# Reading an antibody interface on acylphosphatase

The surface this antibody covers on acylphosphatase centres on a helix that displays aromatic side chains beside an arginine, with loops and strand residues around it. The binder is an Fv, made of heavy chain (HC) and light chain (LC) variable domains. All structures and binding changes here are computed predictions, unconfirmed by measurement.

Target: MKTRLHAYISGRVQGVAFRFFAQHEARVLGLTGWVSNLYDGRVEVVAEGEREQLEQFLAELKKGPRLARVEKVEITWEEFRDEFLEFSVEYSGY

Starting design: VH: QVQLVQSGAEVKKPGSSVKVSCKASGYTFTTYGISWVRQAPGQGLEYLGYIFAEYGFINYNDKFKGRVTITADKSTSTAYMELSSLRSEDTAVYYCARSNHDDLESALAVWGQGTMVTVSS VL: DVVMTQSPLSLPVTLGQPASISCRSSQSLLRELGNDYLYWFQQRPGQSPRRLIYKASDRDSGVPDRFSGSGSGTDFTLKISRVEAEDVGVYYCMQYYQDKYTFGQGTKLEIK

In silico complex, binder last:
Amino acid sequence: MKTRLHAYISGRVQGVAFRFFAQHEARVLGLTGWVSNLYDGRVEVVAEGEREQLEQFLAELKKGPRLARVEKVEITWEEFRDEFLEFSVEYSGY
Amino acid sequence: QVQLVQSGAEVKKPGSSVKVSCKASGYTFTTYGISWVRQAPGQGLEYLGYIFAEYGFINYNDKFKGRVTITADKSTSTAYMELSSLRSEDTAVYYCARSNHDDLESALAVWGQGTMVTVSS
Amino acid sequence: DVVMTQSPLSLPVTLGQPASISCRSSQSLLRELGNDYLYWFQQRPGQSPRRLIYKASDRDSGVPDRFSGSGSGTDFTLKISRVEAEDVGVYYCMQYYQDKYTFGQGTKLEIK
């Protein structure tokens, strides 16, 4: 069953290659979506794919890359929309 | 400590390729990326691309898409930049520099000594 | 794409006098946590670039305190309070956001 994961990740999660980590993990799991840094210091992730792979992805996000300290992960499960062609690193604002 | 040491100067003919190496020491190679920047004689600095070896992420300046190939060898802590189909306009000093693209403080903080590449008939 | 514009491009200065270099971005560089993704580099003759300033105003370790950066958003300034002979070289501003680097044209600082 395909679905959408929407996550907000708090802690020491910016400046630790978190977005590259997330992109790598998502691609390994065959997921599409994006990851972005927020102005408040959190990381935001939207991912689409099979529920089982999204659950594995969420488990990896809770761990984070080696240099990170993940303190909280807030999630919402949303309707699959087949919105994305790949998993990308997005930039908020210029 | 932290050092980036590049391969020696090269003289190339138009149409050939050049591969420049950048050996890192004094830190854990996989915790930072390596960026490549060039400088033509009397000109400014121009970004070529980036690699983050731990995750195999590579990004290129669109201007050089199709001609530049950036790679890394984690076992030797060495990054490589290869530029193909060389033209005289590619004559420049080529630099490697360390950065972590998620970290404002680390961007291009450490530079290699530069590698002069001369393209002439 | 972000365009970075420096002025002046050539800056002759008398030893011991102040110098000021302007950098303007075509887009705001103010990003997450209120930081500007703006950097200053010095390139002495025959040497690799050396970073002086990150986050628009934060001096790198080992950079003399006569160097200071200021500004936010689109307009930035590098100041040298008292120019010394060793300050001769070309100064670049750069915007950086992840792997998207854009350098200004450079400002050549010379002693009169």
């Amino acid at each position: 069953m395909k679905t959408r994961l929407h996550a907000y990740i708090s802690g020491r999660v910016q400046g630790v290659a978190f977005r590259f980590f997330a992109q790598h993990e998502a691609r390994v799991l065959g997921l599409t979506g994006w990851v972005s840094n927020l102005y408040d210091g959190r990381v935001e992730v939207v991912a689409e794919g099979e529920r089982e792979q999204l659950e594995q992805f969420l488990a990896e996000l809770k761990k984070g890359p080696r240099l990170a300290r993940v303190e909280k992960v807030e999630i919402t499960w949303e309707e699959f929309r087949d919105e994305f062609l790949e998993f990308s690193v997005e930039y908020s604002g210029y | 400590q932290v050092q980036l040491v590049q391969s020696g100067a090269e003289v190339k003919k138009p149409g050939s390729s050049v591969k420049v190496s950048c050996k890192a020491s004094g830190y854990t190679f996989t915790t930072y990326g390596i960026s490549w920047v060039r400088q033509a004689p009397g000109q400014g600095l121009e970004y070529l691309g980036y690699i983050f070896a731990e995750y195999g992420f590579i990004n290129y300046n669109d201007k050089f898409k199709g001609r530049v190939t950036i790679t890394a060898d984690k076992s030797t802590s060495t990054a490589y930049m290869e530029l193909s189909s060389l033209r005289s306009e590619d004559t420049a000093v080529y630099y490697c520099a360390r950065s972590n693209h998620d970290d404002l403080e680390s961007a291009l903080a450490v530079w290699g000594q530069g590698t002069m590449v001369t393209v002439s008939s | 794409d972000v365009v970075m514009t420096q002025s002046p491009l050539s800056l002759p200065v008398t030893l011991g006098q102040p110098a000021s270099i302007s950098c303007r971005s075509s887009q705001s560089l103010l990003r997450e946590l209120g930081n500007d993704y703006l950097y200053w580099f010095q390139q002495r003759p025959g040497q690799s670039p050396r970073r002086l300033i990150y986050k628009a105003s934060d001096r790198d370790s080992g950079v003399p305190d006569r160097f200071s950066g200021s500004g936010s958003g689109t307009d930035f300034t590098l100041k040298i309070s008292r120019v010394e002979a060793e300050d001769v070289g070309v100064y670049y501003c750069m915007q950086y956001y992840q792997d998207k680097y854009t350098f200004g044209q450079g400002t050549k600082l010379e002693i009169k």

Numbering runs sequentially along each chain, without an antibody scheme. Binder residues carry HC or LC, and unprefixed residues belong to the target. At the start, HC Y50, HC F52, HC Y55 and HC F57 gather around F20 on the helix. Each trial makes one replacement in the parent, the best design so far.

## The heavy chain at the helix and nearby loops

Problem 1. HC T31, in CDR-H1, only grazes the target's loop residue R66. Is HC T31D predicted to be better, worse or a tie?

Solution. Better, by a wide margin, and it becomes the parent. The aspartate forms a salt bridge with R66 and rests against L67. Pairing opposite charges probably drives the gain, even though HC D102 loses hydrogen bonds to the backbone of A17 and F18.

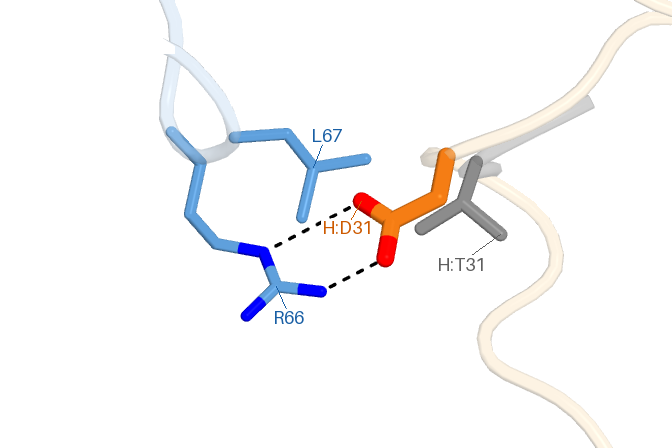
HC T31D beside R66 and L67, with the old side chain gray, the new one orange and target residues blue. Throughout, dashed lines are the polar contacts of just the one model drawn; the text counts only contacts that most of the models share.

Problem 2. HC Y55, in CDR-H2, lies against F20, F21, H24 and P65. Does HC Y55T help or hurt?

Solution. It hurts predicted binding badly, so the parent stays. No reliable pose emerges, leaving the new contacts unknown. Threonine may simply be unable to fill the space that suits the tyrosine ring.

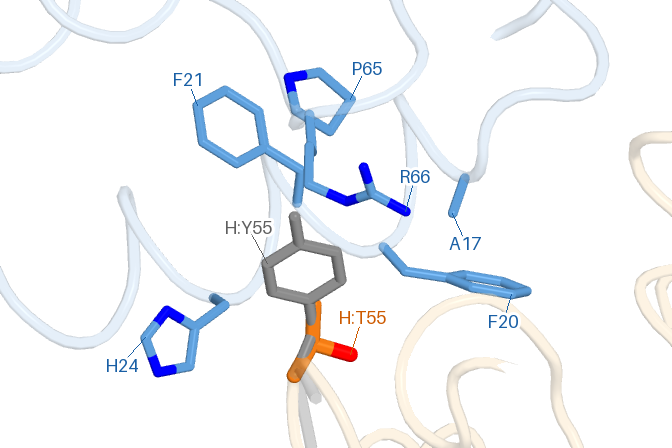
HC Y55T laid onto the earlier design's pose, near F20, F21, H24 and P65.

Problem 3. HC Y55I puts a branched hydrocarbon in place of that same ring. Does it reduce affinity for the target?

Solution. Yes, predicted affinity falls sharply, and tyrosine stays. The pose is again too uncertain to read, but the result suggests that hydrophobicity cannot substitute for shape here.

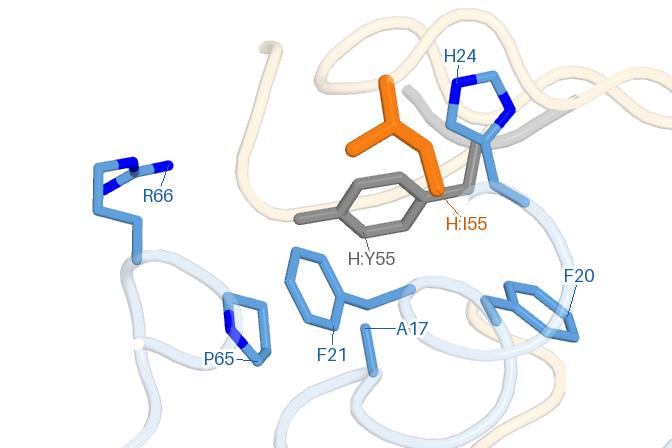
HC Y55I with F20, F21, H24 and P65.

Problem 4. HC H101, in CDR-H3, makes only glancing contact with F20. True or false: with HC H101D, the design binds less well than the parent.

Solution. False; it is predicted to bind better, and the replacement is kept. The aspartate forms a salt bridge with R19, sits against A17 and F20, and in this model makes a backbone hydrogen bond with G15. HC D102 also gains a hydrogen bond to N37. Meeting the positive charge of R19 is the likeliest benefit.

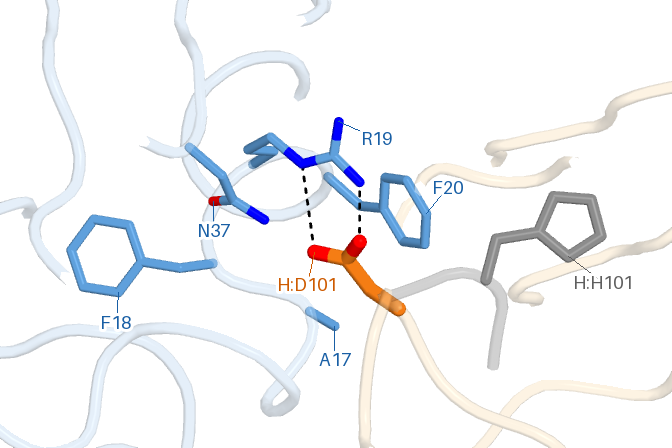
HC H101D among A17, F18, R19, F20 and N37.

## The light chain at Y39 and Y91

Problem 5. LC E32, in CDR-L1, leans on Y39. How does LC E32S fare against the parent?

Solution. It fares better in the prediction and is carried forward. Serine hydrogen bonds to Q14, while neighbouring LC L33 gains a backbone hydrogen bond with Y39 and settles against D40 and G41. The smaller, neutral side chain may let the two loops fit more closely.

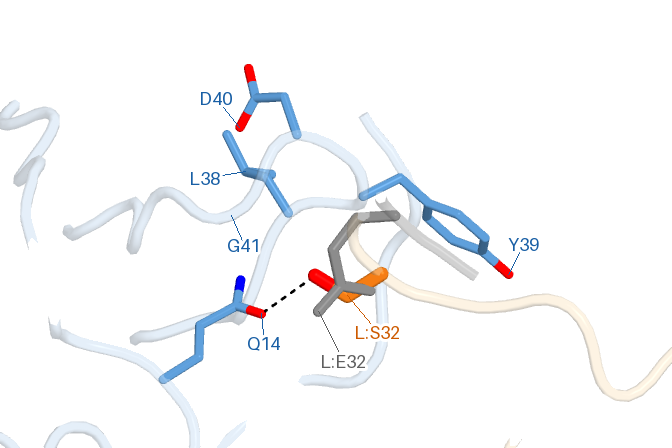
LC E32S with Q14 and the stretch from L38 to G41.

Problem 6. LC D99, in CDR-L3, forms a salt bridge with R19 and both touches and hydrogen bonds to Y91. How does LC D99E affect the binder?

Solution. It probably matches the parent, which is retained. Glutamate preserves those interactions in the model and also reaches F20. Either acid seems able to serve R19, and the extra contact brings no clear benefit.

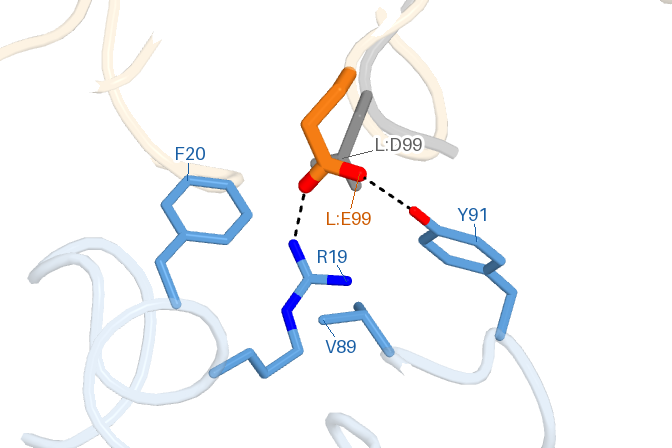
LC D99E with R19, F20, V89 and Y91.

Problem 7. Next door, LC Q98 rests against Y91. Which tag fits LC Q98E: better, worse or tie?

Solution. A predicted tie, so glutamine stays. The similarly shaped glutamate also rests on Y91, suggesting that this contact is indifferent to the added charge.

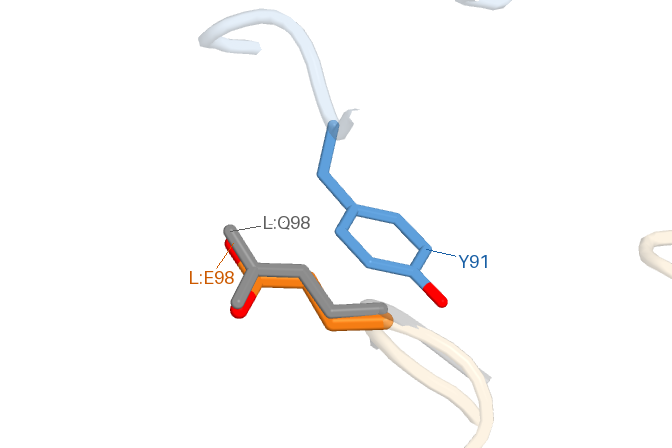
LC Q98E beside Y91.

## Around the target's R19 and R66

Problem 8. HC D101 contacts A17 and F20 and pairs with R19. Does HC D101G help or hurt?

Solution. It hurts modelled binding and is set aside. Glycine only brushes F20 and has no side chain to offer R19, so the missing salt bridge is a plausible cause.

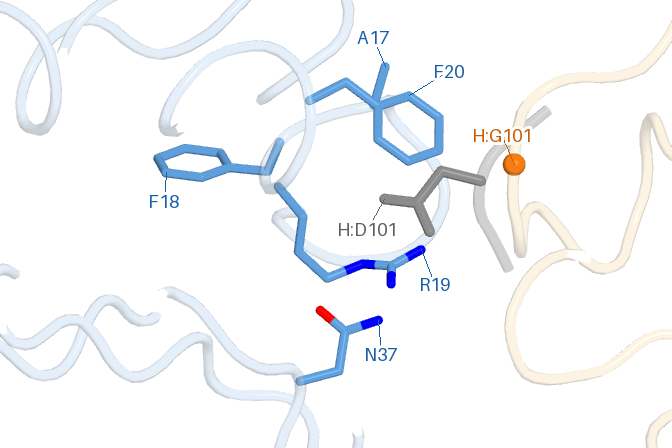
HC D101G near A17, R19 and F20.

Problem 9. HC T28, in CDR-H1, sits just within reach of R66. Does HC T28P reduce affinity?

Solution. No, predicted affinity seems steady, and the parent is unchanged. Proline makes the same marginal contact. The position apparently contributes little, and the loop seems to tolerate a stiffer backbone there.

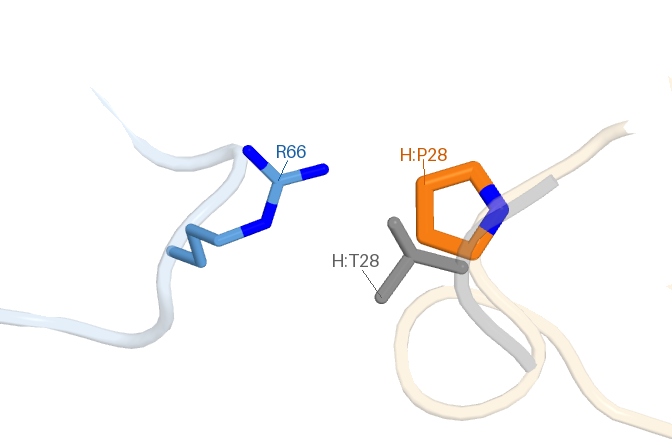
HC T28P beside R66.

Problem 10. HC D31 pairs with R66 and touches L67. True or false: with HC D31N, the design no longer binds as well as the parent.

Solution. True, it is predicted to bind far less well, so aspartate stays. Asparagine offers R66 a hydrogen bond in place of the salt bridge. HC Y32 also loses contact with L67, and CDR-L1 loses its hydrogen bonds to Q14 and Y39. Since asparagine is close to aspartate in size, and neutral threonine also ranks far below the acid, charge is probably what counts.

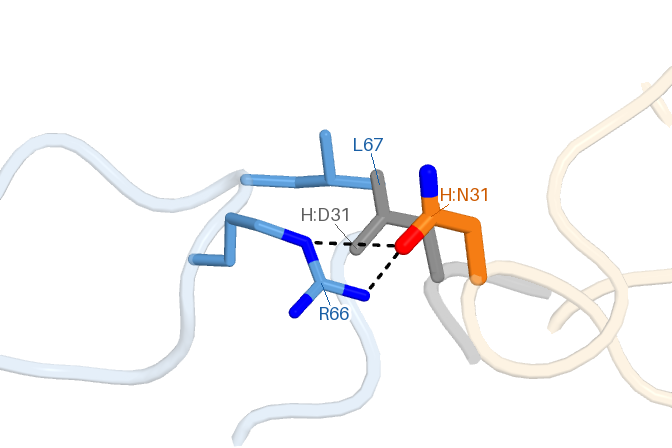
HC D31N with R66 and L67.

## The helix face and its rim

Problem 11. In the current parent, HC Y55 touches A17, F20, F21, H24 and P65. How does HC Y55W fare?

Solution. It fares far worse in the prediction and is dropped. Tryptophan keeps F20, F21 and H24 but misses A17 and P65, and LC L33 loses contact with D40. Together with threonine and isoleucine, this suggests a site fitted to tyrosine's particular size and shape.

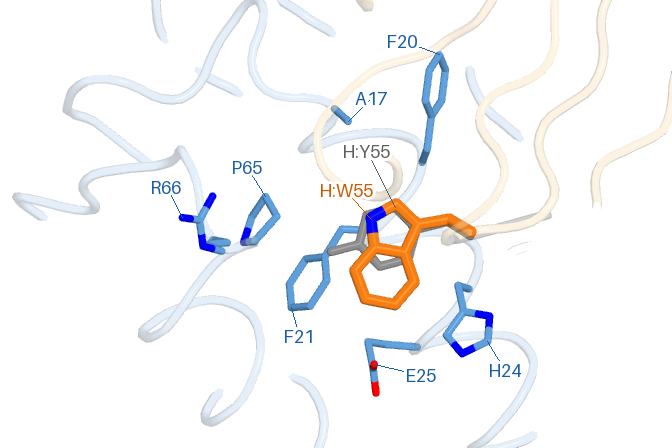
HC Y55W with A17, F20, F21, H24 and P65.

Problem 12. LC R31, in CDR-L1, only skims Y39. What effect does LC R31G have?

Solution. It probably falls far short of the parent, so arginine stays. Glycine makes no consistent target contact in the model. LC S32 loses its hydrogen bond to Q14, while HC Y32 and HC Y55 lose L67 and A17 respectively. The arginine's own slight contact does not explain so large a drop, though glycine may loosen the loop.

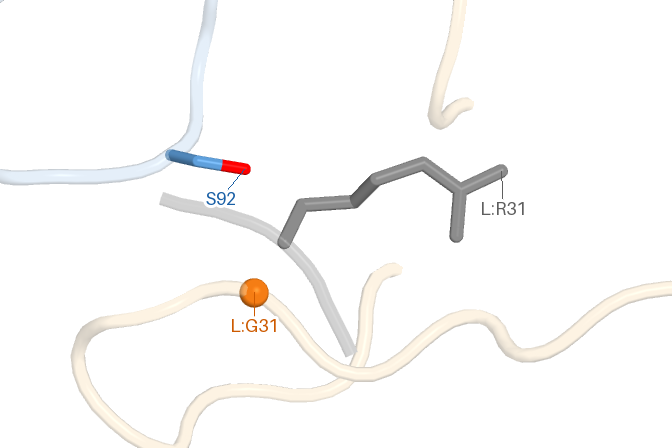
LC R31G near S92, with the old binder laid onto the new pose.

Problem 13. HC F57, in CDR-H2, lies against F20 and the strand residue V89. Is HC F57M better, worse or a tie?

Solution. Much worse, as computed, and the parent stands. Methionine touches F20 and Q23 but leaves V89. HC Y55 loses A17 and P65, and the salt bridge from LC D99 to R19 disappears. A flexible chain may fail to brace the interface as the flat ring does.

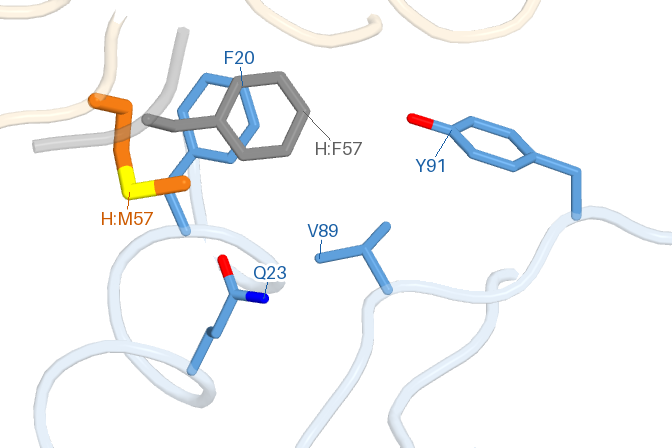
HC F57M with F20, Q23, V89 and Y91.

Problem 14. HC F57R exchanges that same ring on F20 and V89 for a long, positive side chain. Does it help or hurt?

Solution. It hurts predicted binding greatly, and phenylalanine stays. Arginine touches F20 and hydrogen bonds to Q23 and Y91, yet gives up the same contacts as methionine. The new polar bonds apparently cannot compensate for the ring's fit.

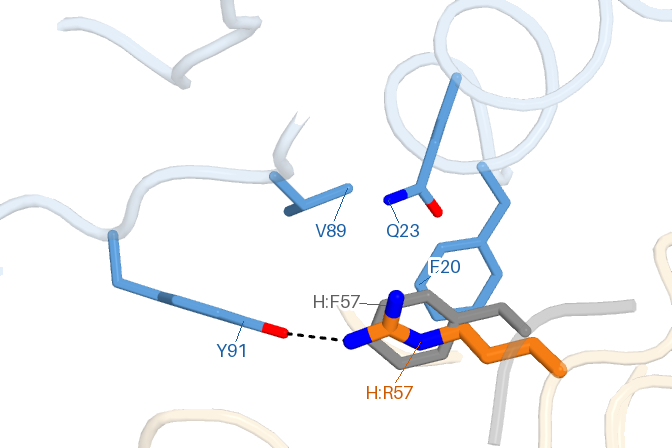
HC F57R among F20, Q23, V89 and Y91.

Problem 15. HC D101L places a hydrophobic side chain where aspartate meets A17, R19 and F20. Does it reduce affinity?

Solution. Yes, predicted affinity decreases, so the parent is kept. Leucine only grazes F20 and cannot pair with R19. HC D102 gains contact with G15 and A17, but HC Y32 and LC L33 lose contacts. With histidine, glycine and leucine all ranking below aspartate, the negative charge looks like the important feature.

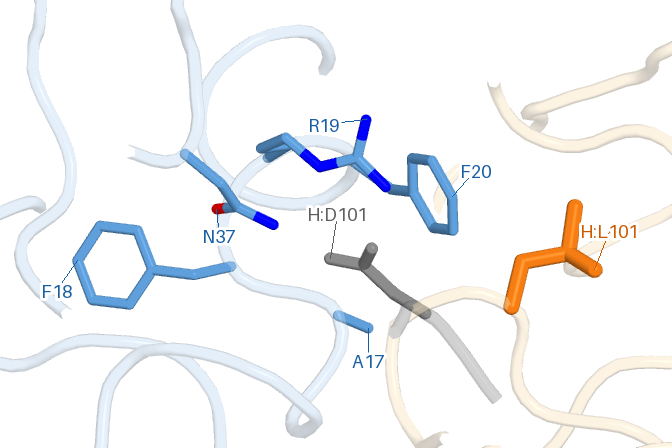
HC D101L near A17, R19 and F20.

## What this target wants from a binder

The best design of the series combines HC T31D, HC H101D and LC E32S, and is predicted to bind far better than the start.

Final design: VH: QVQLVQSGAEVKKPGSSVKVSCKASGYTFTDYGISWVRQAPGQGLEYLGYIFAEYGFINYNDKFKGRVTITADKSTSTAYMELSSLRSEDTAVYYCARSNDDDLESALAVWGQGTMVTVSS VL: DVVMTQSPLSLPVTLGQPASISCRSSQSLLRSLGNDYLYWFQQRPGQSPRRLIYKASDRDSGVPDRFSGSGSGTDFTLKISRVEAEDVGVYYCMQYYQDKYTFGQGTKLEIK

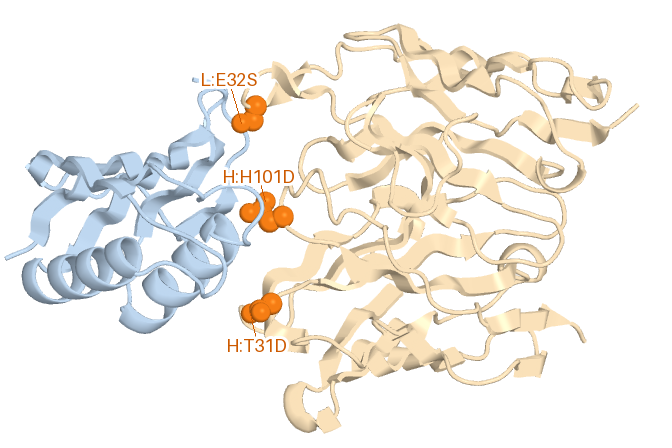
The whole final complex, with the target pale blue, the binder pale orange and side chains that differ from the start as orange spheres.

The predictions favor an aromatic cluster around F20, supplied by HC Y50, HC F52, HC Y55 and HC F57. The first two are untested here, but tyrosine at HC 55 and phenylalanine at HC 57 far outrank every alternative tried.

Around that cluster, they favor acids facing the target's arginines: HC D31 for R66, and HC D101 with LC D99 for R19. In CDR-L1, they prefer a small polar serine to glutamate at LC 32, with LC L33 lying along Y39 to G41. There is some latitude elsewhere, since proline at HC 28 and glutamate at LC 98 or LC 99 each leave predicted binding about the same.

The predictions argue against neutralizing HC D31 or HC D101, reshaping the rings at HC 55 and HC 57, or putting glycine in place of LC R31, however little of the target that arginine appears to touch.